Mutating an antibody Fv against a Eubacteriales regulatory protein

The starting design was an antibody Fv set against a basic helix and neighbouring loops of a regulatory protein from Eubacteriales. Nothing was measured: all structures and changes in affinity were computed predictions.

Target: MYMKLIDVGFGNSVSADRIVAIVTTDSLPIRRMIQDAKDTGRAIDVTCGKKTLAVLITDSDHLILSADDVESIKSKLTDN

Starting design: VH: QVQLQQWGAGLLKPSETLSLTCAVYGGSISDYDWSWIRQPPGKGLEWIGEIEGGEIPKYNPSLKSRVTMSVDTSKNQFSLKVSSVTAADTAVYFCARVVFRYNYFDVWGKGTTVTVSS VL: QSVLTQPPSASGTPGQRVSISCSGSSSNLRYADVWWYQQLPGTAPKLLIFKNNKRPSGVPDRFSGSKSGTSASLAISGLRSEDEADYYCAAYLNDDIPNVFGTGTKVTVL

Backbone model:
Amino acid sequence: MYMKLIDVGFGNSVSADRIVAIVTTDSLPIRRMIQDAKDTGRAIDVTCGKKTLAVLITDSDHLILSADDVESIKSKLTDN
Amino acid sequence: QVQLQQWGAGLLKPSETLSLTCAVYGGSISDYDWSWIRQPPGKGLEWIGEIEGGEIPKYNPSLKSRVTMSVDTSKNQFSLKVSSVTAADTAVYFCARVVFRYNYFDVWGKGTTVTVSS
Amino acid sequence: QSVLTQPPSASGTPGQRVSISCSGSSSNLRYADVWWYQQLPGTAPKLLIFKNNKRPSGVPDRFSGSKSGTSASLAISGLRSEDEADYYCAAYLNDDIPNVFGTGTKVTVL
């Protein structure tokens, strides 16, 4: 596996092989996780003032908050 | 069909605590986010805050030190408290349901007029 | 804190087009999405436009929204007497401040 960068919005990228999960923000457990990550300095907000539509959970337990939806990000992961 | 009914004391003296309650009918309070918005006489709308999923409060920074919102899931109600009121807190207060995915208010209460007098 | 500025009033005759601006004073508003609400006299507000230019079901297509940079606009084409109301923009600034309202515009139908 070579390093692949995935665009997560507004010119920001993440390494694809560091992503453990990609989740929506609609459920309360995910919203609790986001708030806990913000409170403990583990949230990386790259939404630039748009609503968070996807959360990328990384293998370092950081959360990347993206304004791109889950389906858009998933398609970039599956694109070779 | 979801409906909101709101109540609370409408006449307060300066330094008192404003307390309003909003009951949710036709739906579960746990399934949505809930907000309070106010409108001073002859003026525009001001977002006071919201409580997301009944657990995560978010407050207007200009009011944050004086505002508390809470949810009582057993009664299917949510509440607003504003401490240390002044004449500037005179307004019509609305409760509203937040559609989290699209971030808008789709159901509103009829409003409660709160007057702060001397 | 952020201020969304609207003209205090706008007017037109039936059938005309009226546009209402909404502008921010903060750089974060360059990318922020904007909503529009209508408030008929004596009533609670009602959603007209969400996420800059999307209409919810039941809102006539003569209401349209647009956004460019730190400025957004609501247009009412084919103005009708029932459109006489106050109109508010709102913005999503971030997850901690999901709503900020504009100063409001009273639309008068002449």
């Amino acid at each position: 596996m070579y390093m692949k960068l995935i665009d997560v919005g507004f010119g920001n990228s993440v390494s694809a092989d560091r992503i453990v999960a990609i989740v929506t923000t609609d459920s309360l457990p995910i919203r609790r996780m986001i708030q806990d990550a913000k409170d403990t300095g583990r949230a990386i907000d790259v939404t630039c003032g748009k609503k968070t539509l996807a959360v990328l959970i990384t293998d370092s337990d950081h959360l990347i908050l993206s304004a791109d939806d889950v389906e858009s990000i998933k398609s970039k992961l599956t694109d070779n | 069909q979801v409906q909101l009914q709101q109540w609370g004391a409408g006449l307060l003296k300066p330094s008192e605590t404003l307390s309003l309650t909003c009951a949710v009918y036709g739906g579960s309070i746990s399934d949505y986010d809930w907000s309070w918005i106010r409108q001073p006489p002859g003026k525009g709308l001001e977002w006071i805050g919201e409580i997301e999923g009944g657990e995560i409060p978010k407050y207007n920074p200009s009011l944050k030190s004086r505002v508390t919102m809470s949810v009582d899931t057993s009664k299917n109600q949510f509440s607003l408290k504003v401490s240390s009121v002044t004449a500037a807190d005179t307004a019509v207060y609305f409760c509203a349901r937040v559609v989290f995915r699209y971030n808008y208010f789709d159901v509103w209460g009829k409003g409660t007029t709160v007057t702060v007098s001397s | 804190q952020s201020v969304l500025t609207q003209p205090p009033s706008a007017s037109g005759t039936p059938g005309q087009r009226v546009s209402i601006s909404c502008s921010g004073s903060s750089s974060n508003l360059r990318y922020a999405d904007v909503w529009w609400y209508q408030q008929l006299p004596g009533t609670a507000p009602k959603l007209l436009i969400f996420k800059n230019n999307k209409r919810p079901s039941g809102v006539p297509d003569r209401f349209s929204g647009s956004k460019s940079g730190t400025s957004a606009s609501l247009a009412i084409s084919g103005l009708r007497s029932e459109d006489e109301a106050d109109y508010y923009c709102a913005a999503y600034l971030n997850d901690d401040i999901p709503n900020v309202f504009g100063t409001g515009t009273k639309v008068t139908v002449l």

Numbering is sequential along each chain, and residues without a VH or VL label belong to the target. VH Asp33 paired with Arg31, VH Glu55 with Arg32, VL Asp33 with Lys50, and both VL Asp95 and VL Asp96 with Lys38. Among these salt bridges, VH Ile56, VH Phe100, VL Tyr31 and VL Tyr92 supplied packing.

1. The first design mutated VH glycine 53 to leucine and VH phenylalanine 100 to tyrosine. The glycine had grazed Leu28 and Arg31, while the phenylalanine lay against Thr25, Arg31 and Lys51. Affinity was expected to stay about level, leaving the starting design as the incumbent. Leucine added packing against Ser27, Leu28 and Arg31, perhaps offset by a lost backbone hydrogen bond to Lys51.

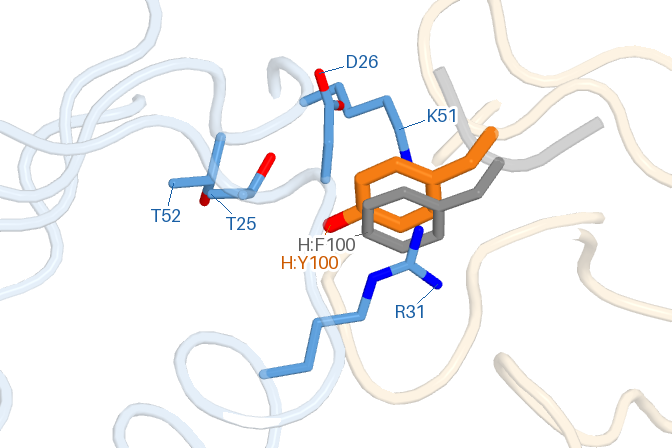
VH phenylalanine 100 (gray) to tyrosine (orange), with target Thr25, Arg31 and Lys51 (blue). Dashes in these pictures mark polar contacts in a single prediction; the discussion ignores those that don't recur across predictions.

2. VH glycine 53 to leucine returned with VH arginine 101 to lysine and VL aspartate 95 to asparagine, the latter two replacing partners of Asp26 and Lys38. The combination was expected to reduce affinity. No reliable pose emerged, so weakened charge pairing remained a conjecture.

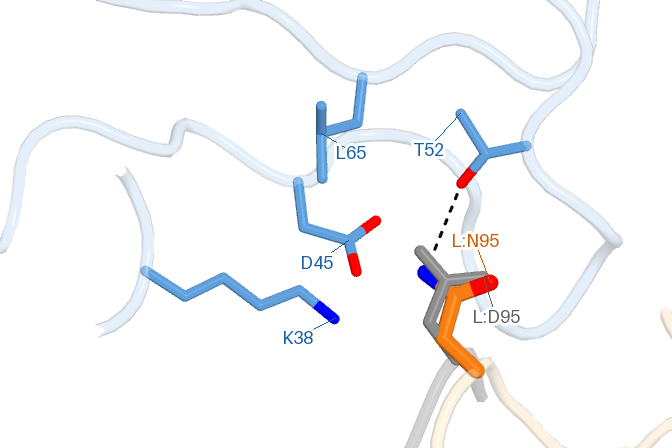
VL aspartate 95 to asparagine, near Lys38, Asp45 and Thr52.

3. VH tyrosine 32 to serine, at a position without steady contact, joined VH glycine 53 to leucine and VH phenylalanine 100 to tyrosine. This design was expected to enhance affinity and became the incumbent. VH Tyr100 hydrogen-bonded to Thr25 and kept the backbone bond to Lys51, although VH Arg101 lost Asp26. Only the serine distinguished this from design 1, suggesting that it helped indirectly, perhaps by letting neighbouring loops settle.

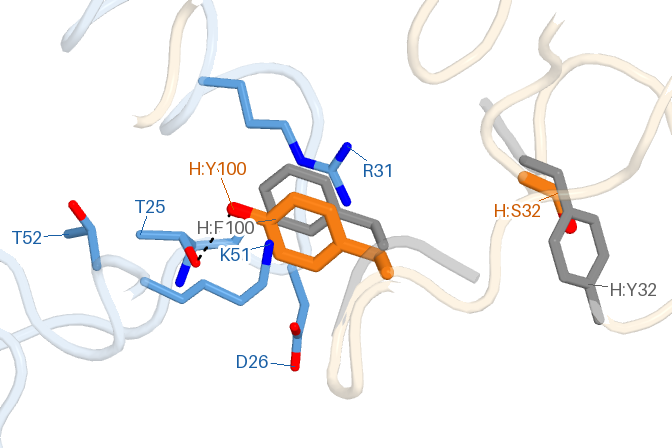
VH phenylalanine 100 to tyrosine and VH tyrosine 32 to serine, with Thr25, Arg31 and Lys51.

4. VH leucine 53 to glutamine replaced the side chain covering Ser27, Leu28 and Arg31, while VL alanine 32 to valine enlarged one brushing Gly49. Reduced affinity was expected. Glutamine bonded to the backbone of Asp26 and Leu28, but VH Tyr100 lost its Thr25 bonds. The new polar contacts may not have repaid the lost packing.

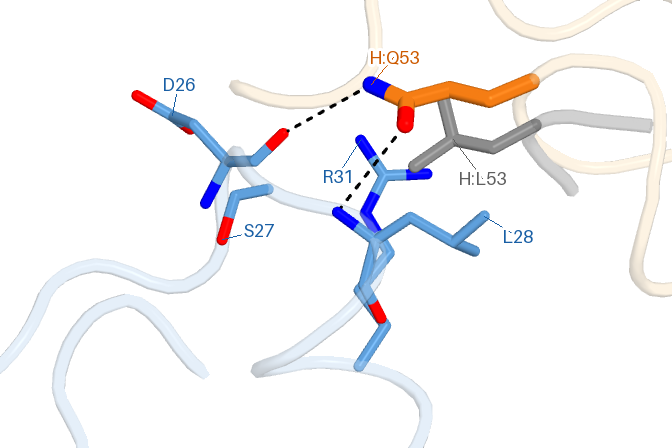
VH leucine 53 to glutamine, near Asp26 and Leu28.

5. VH leucine 53 to lysine, VH isoleucine 56 to phenylalanine and VH tyrosine 100 to arginine each replaced a residue resting on Arg31. They were expected to reduce affinity greatly. No dependable pose resulted; added positive charge plausibly opposed the basic helix.

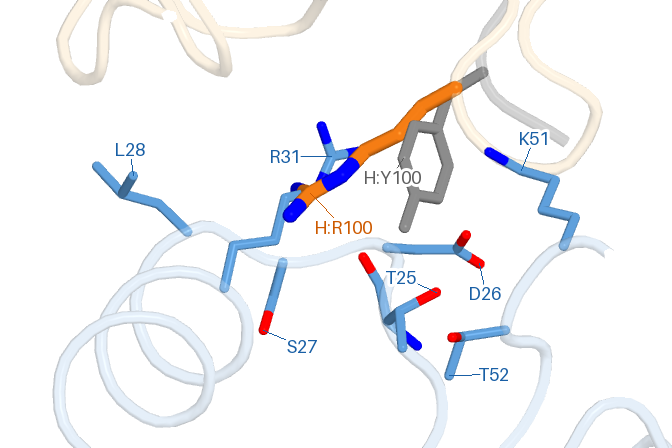
VH tyrosine 100 to arginine, overlaid on the incumbent's pose near Arg31 and Lys51.

6. VH aspartate 33 to serine, VH isoleucine 56 to glutamine and VL aspartate 95 to isoleucine altered contacts with Arg31, Arg32 and Lys38. A large reduction in affinity was expected. The Fv could not be placed reliably, possibly because acidic partners for the helix were gone.

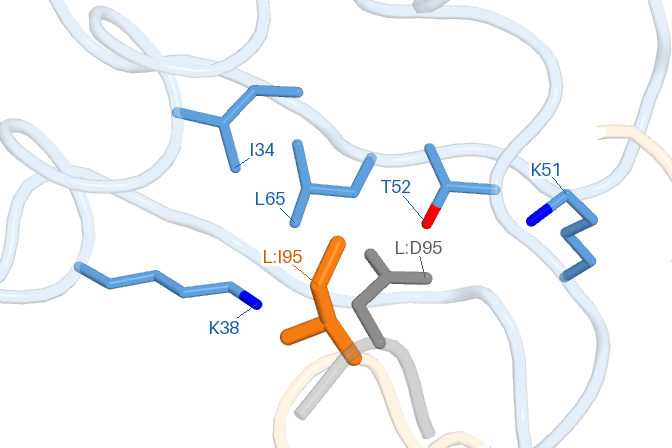
VL aspartate 95 to isoleucine, overlaid on the incumbent's pose near Lys38 and Thr52.

7. Next came VH asparagine 103 to glutamate, VL tyrosine 92 to histidine and VL aspartate 95 to tyrosine. The original residues met the loop from Gly49 to Thr52, and the aspartate also held Lys38. This set was expected to reduce affinity sharply. Its uncertain pose left the cause unresolved.

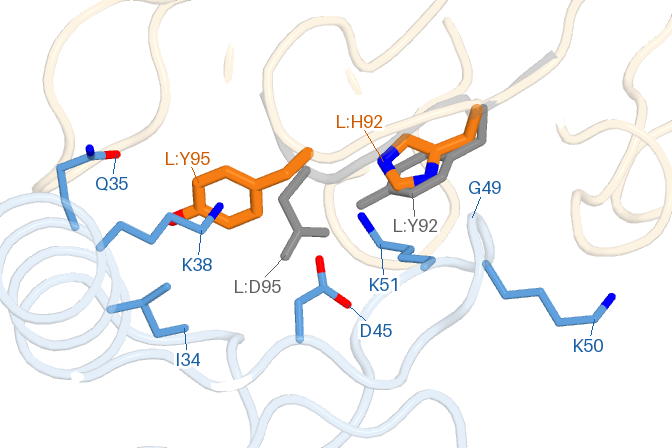
VL aspartate 95 to tyrosine and VL tyrosine 92 to histidine, overlaid on the incumbent's pose near Lys38 and Lys50.

8. VL leucine 93 to lysine and VL asparagine 94 to serine changed peripheral residues, of which only the leucine grazed Gly49. Expected to enhance affinity, both were carried forward. The lysine likewise only grazed Gly49 and some packing elsewhere disappeared, so the contacts did not explain the gain.

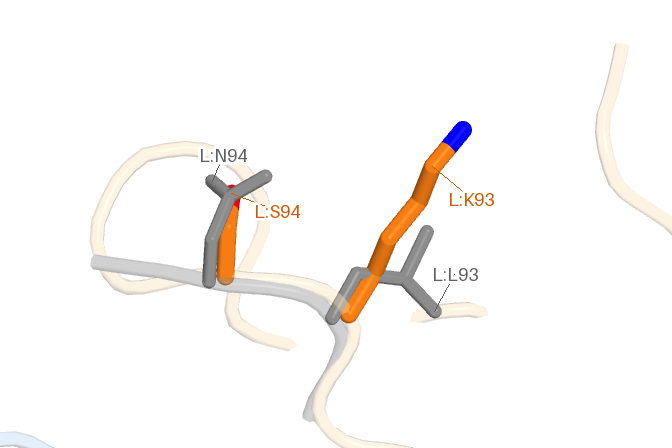
VL leucine 93 to lysine and VL asparagine 94 to serine, with no target residue close enough to draw.

9. VH glutamate 55 to serine, VL aspartate 95 to tyrosine and VL aspartate 96 to tyrosine replaced partners of Arg32, Thr52 and Lys38, respectively. Affinity was expected to be much reduced. No trustworthy pose was found, but removing these acids probably undermined charge complementarity.

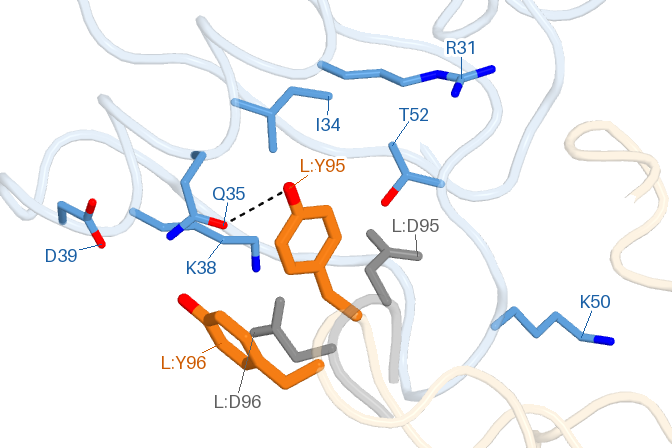
VL aspartates 95 and 96 to tyrosine, near Lys38 and Thr52.

10. VH glutamate 52 to tyrosine, VL lysine 93 to serine and VL aspartate 95 to glutamine changed residues touching Arg31, Gly49 and Thr52, respectively. The design was expected to reduce affinity. In a shifted pose, tyrosine lay against Leu28 and Arg31, and glutamine bonded to Lys38. VH Leu53 lost its packing on Leu28 and Arg31, perhaps displaced by the ring.

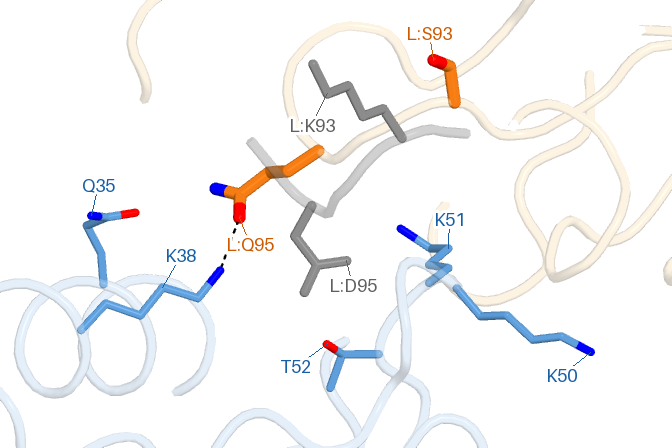
VL aspartate 95 to glutamine and VL lysine 93 to serine, with Lys38 and Thr52.

11. VH glutamate 55 to arginine and VL aspartate 96 to asparagine replaced partners of Arg32 and Lys38, while VL isoleucine 97 to threonine changed a residue without steady contact. Together they were expected to reduce affinity severely. Placement was uncertain, though charge reversal beside Arg32 was a plausible cause.

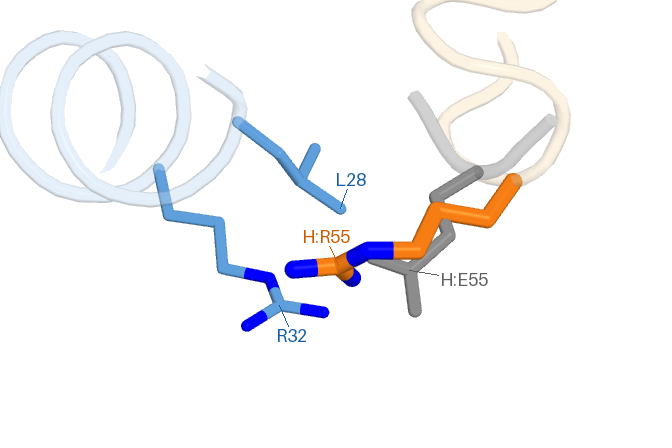
VH glutamate 55 to arginine, overlaid on the incumbent's pose near Leu28 and Arg32.

12. VH isoleucine 56 to valine, VH tyrosine 100 to arginine and VL tyrosine 92 to proline altered packing around Arg31, Arg32, Lys50 and Lys51. Greatly reduced affinity was expected. The complex had no reliable arrangement, perhaps for want of the aromatic rings.

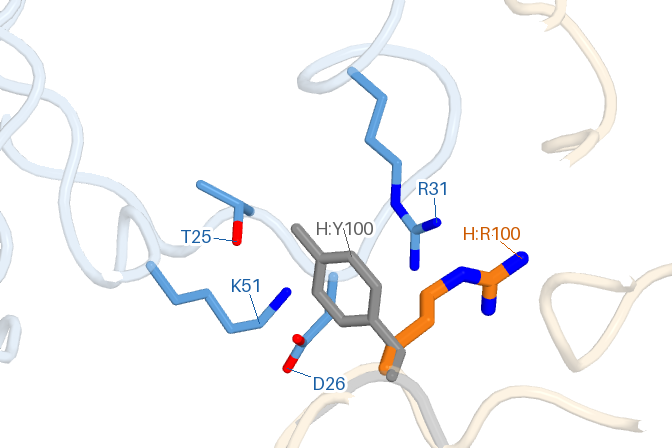
VH tyrosine 100 to arginine, overlaid on the incumbent's pose near Thr25 and Arg31.

13. VH isoleucine 56 to aspartate changed a residue lying on Leu28, Arg31 and Arg32. VL aspartate 95 to histidine and VL aspartate 96 to glutamine replaced partners of Thr52 and Lys38. These mutations were expected to reduce affinity substantially. No pose was dependable; the new acid apparently could not compensate for the packing and charges removed.

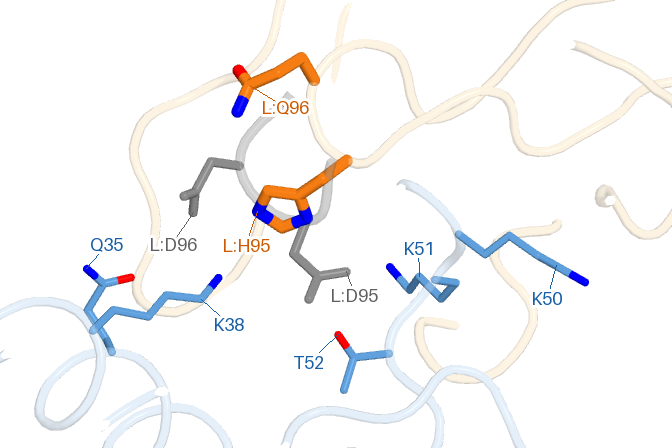
VL aspartate 95 to histidine and VL aspartate 96 to glutamine, near Lys38 and Thr52.

14. VH isoleucine 29 to valine, VH lysine 58 to histidine and VL isoleucine 97 to glycine all affected residues then lacking steady contacts. The result was expected to enhance affinity and replaced the incumbent. Histidine brushed Gln35, VH Glu50 paired with Lys51, and VH Tyr100 exchanged its hydrogen bonds for one to the Thr52 backbone. The benefit may have come from this rearrangement, with no single mutation isolated.

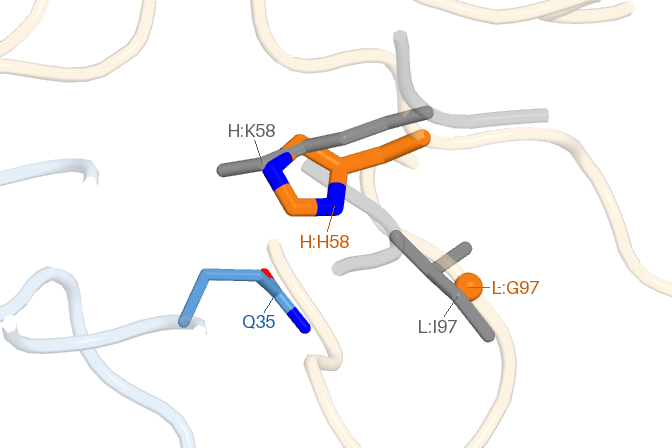
VH lysine 58 to histidine and VL isoleucine 97 to glycine, with Gln35.

15. VH aspartate 33 to asparagine and VH glutamate 55 to aspartate altered partners of Arg31 and Arg32, while VH tyrosine 100 to proline replaced the ring contacting Arg31 and Lys51 through Leu53. The expected reduction in affinity was large. Without a reliable pose, lost charge, shorter reach and a constrained backbone all remained possible causes.

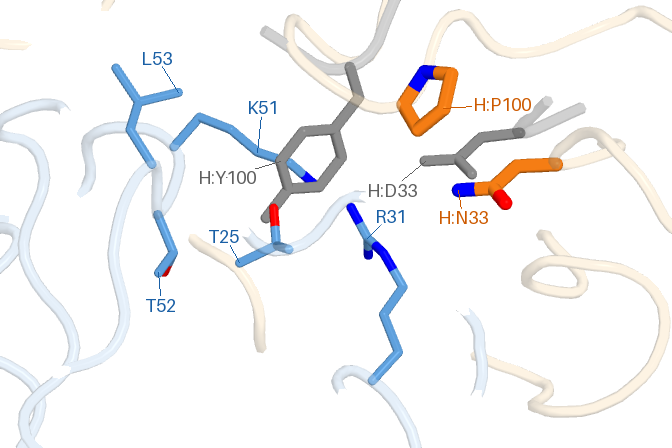
VH tyrosine 100 to proline and VH aspartate 33 to asparagine, near Arg31 and Lys51.

16. VH tyrosine 100 to tryptophan enlarged the ring bonded to Thr52, and VL serine 94 to proline changed a residue skimming Gly49. The pair was expected to reduce affinity sharply. Proline rested on Gly49 and tryptophan on Thr25 and Arg31, but the Thr52 bond and the bridge from VH Glu50 to Lys51 vanished, suggesting a poorer fit against that loop.

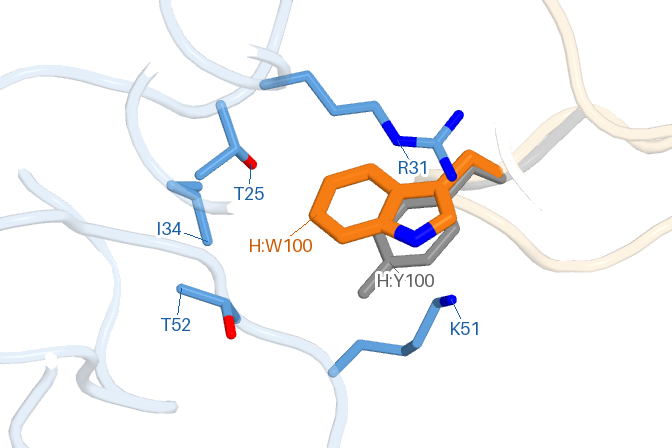
VH tyrosine 100 to tryptophan near Thr25 and Arg31, with the incumbent overlaid on the new pose.

17. VH leucine 53 to phenylalanine and VH tyrosine 100 to arginine changed residues lying against Arg31. Affinity was expected to be greatly reduced. Phenylalanine retained the leucine's contacts and added Asp26. Arginine bonded to Thr25 but brought its charge close to Arg31, probably incurring repulsion.

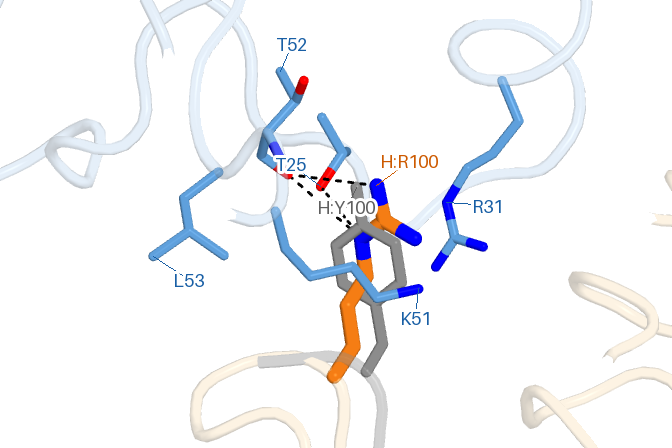
VH tyrosine 100 to arginine, near Thr25 and Arg31.

18. VH arginine 101 to lysine changed a residue touching Leu53 and paired with Asp69, while VL tyrosine 92 to histidine changed one covering Gly49 through Lys51. Little change in affinity was expected, and the incumbent stood. The salt bridge disappeared and histidine made only glancing contact, but VL Asp95 gained bonds to Lys51 and Thr52, possibly compensating.

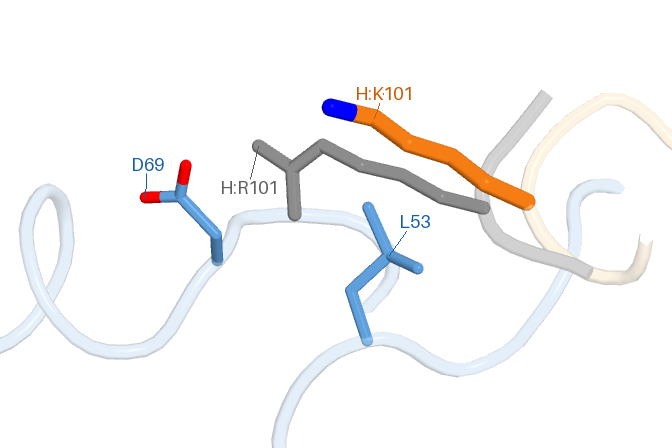
VH arginine 101 to lysine, near target Leu53 and Asp69.

Design 14, which also carried the mutations of designs 3 and 8, was the best overall. It was expected to enhance affinity greatly over the start, although its interface was predicted with only moderate confidence.

Final design: VH: QVQLQQWGAGLLKPSETLSLTCAVYGGSVSDSDWSWIRQPPGKGLEWIGEIELGEIPHYNPSLKSRVTMSVDTSKNQFSLKVSSVTAADTAVYFCARVVYRYNYFDVWGKGTTVTVSS VL: QSVLTQPPSASGTPGQRVSISCSGSSSNLRYADVWWYQQLPGTAPKLLIFKNNKRPSGVPDRFSGSKSGTSASLAISGLRSEDEADYYCAAYKSDDGPNVFGTGTKVTVL

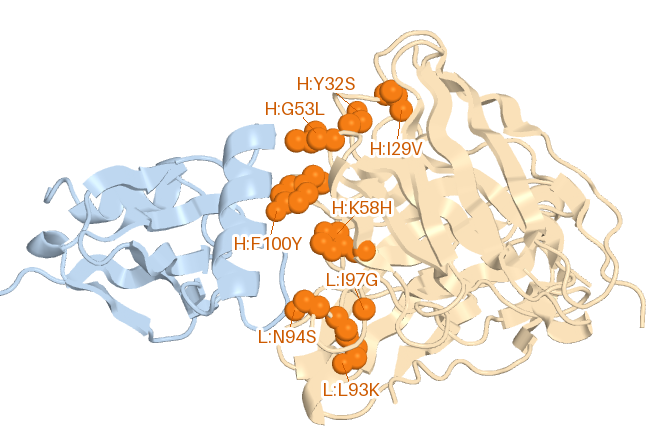
The final complex, with the target pale blue, the binder pale orange and mutated side chains as orange spheres.

The predictions favored acids facing the target's basic residues: VH Asp33 and VH Glu52 at Arg31, VH Glu55 at Arg32, VH Glu50 at Lys51 and VL Asp33 at Lys50. They also favored aliphatic VH Leu53 and VH Ile56 against Leu28 and Arg31, and tyrosine at VH 100 between Arg31 and the Lys51 loop. VL Tyr92 and VH Arg101 extended the interface but tolerated joint conservative replacement, and gains repeatedly involved positions with little direct contact. The changes to avoid were arginine, tryptophan or proline at VH 100, added positive charge facing Arg31 and Arg32, and removal of acids, including VL Asp95 and VL Asp96, although each was tried only alongside other mutations.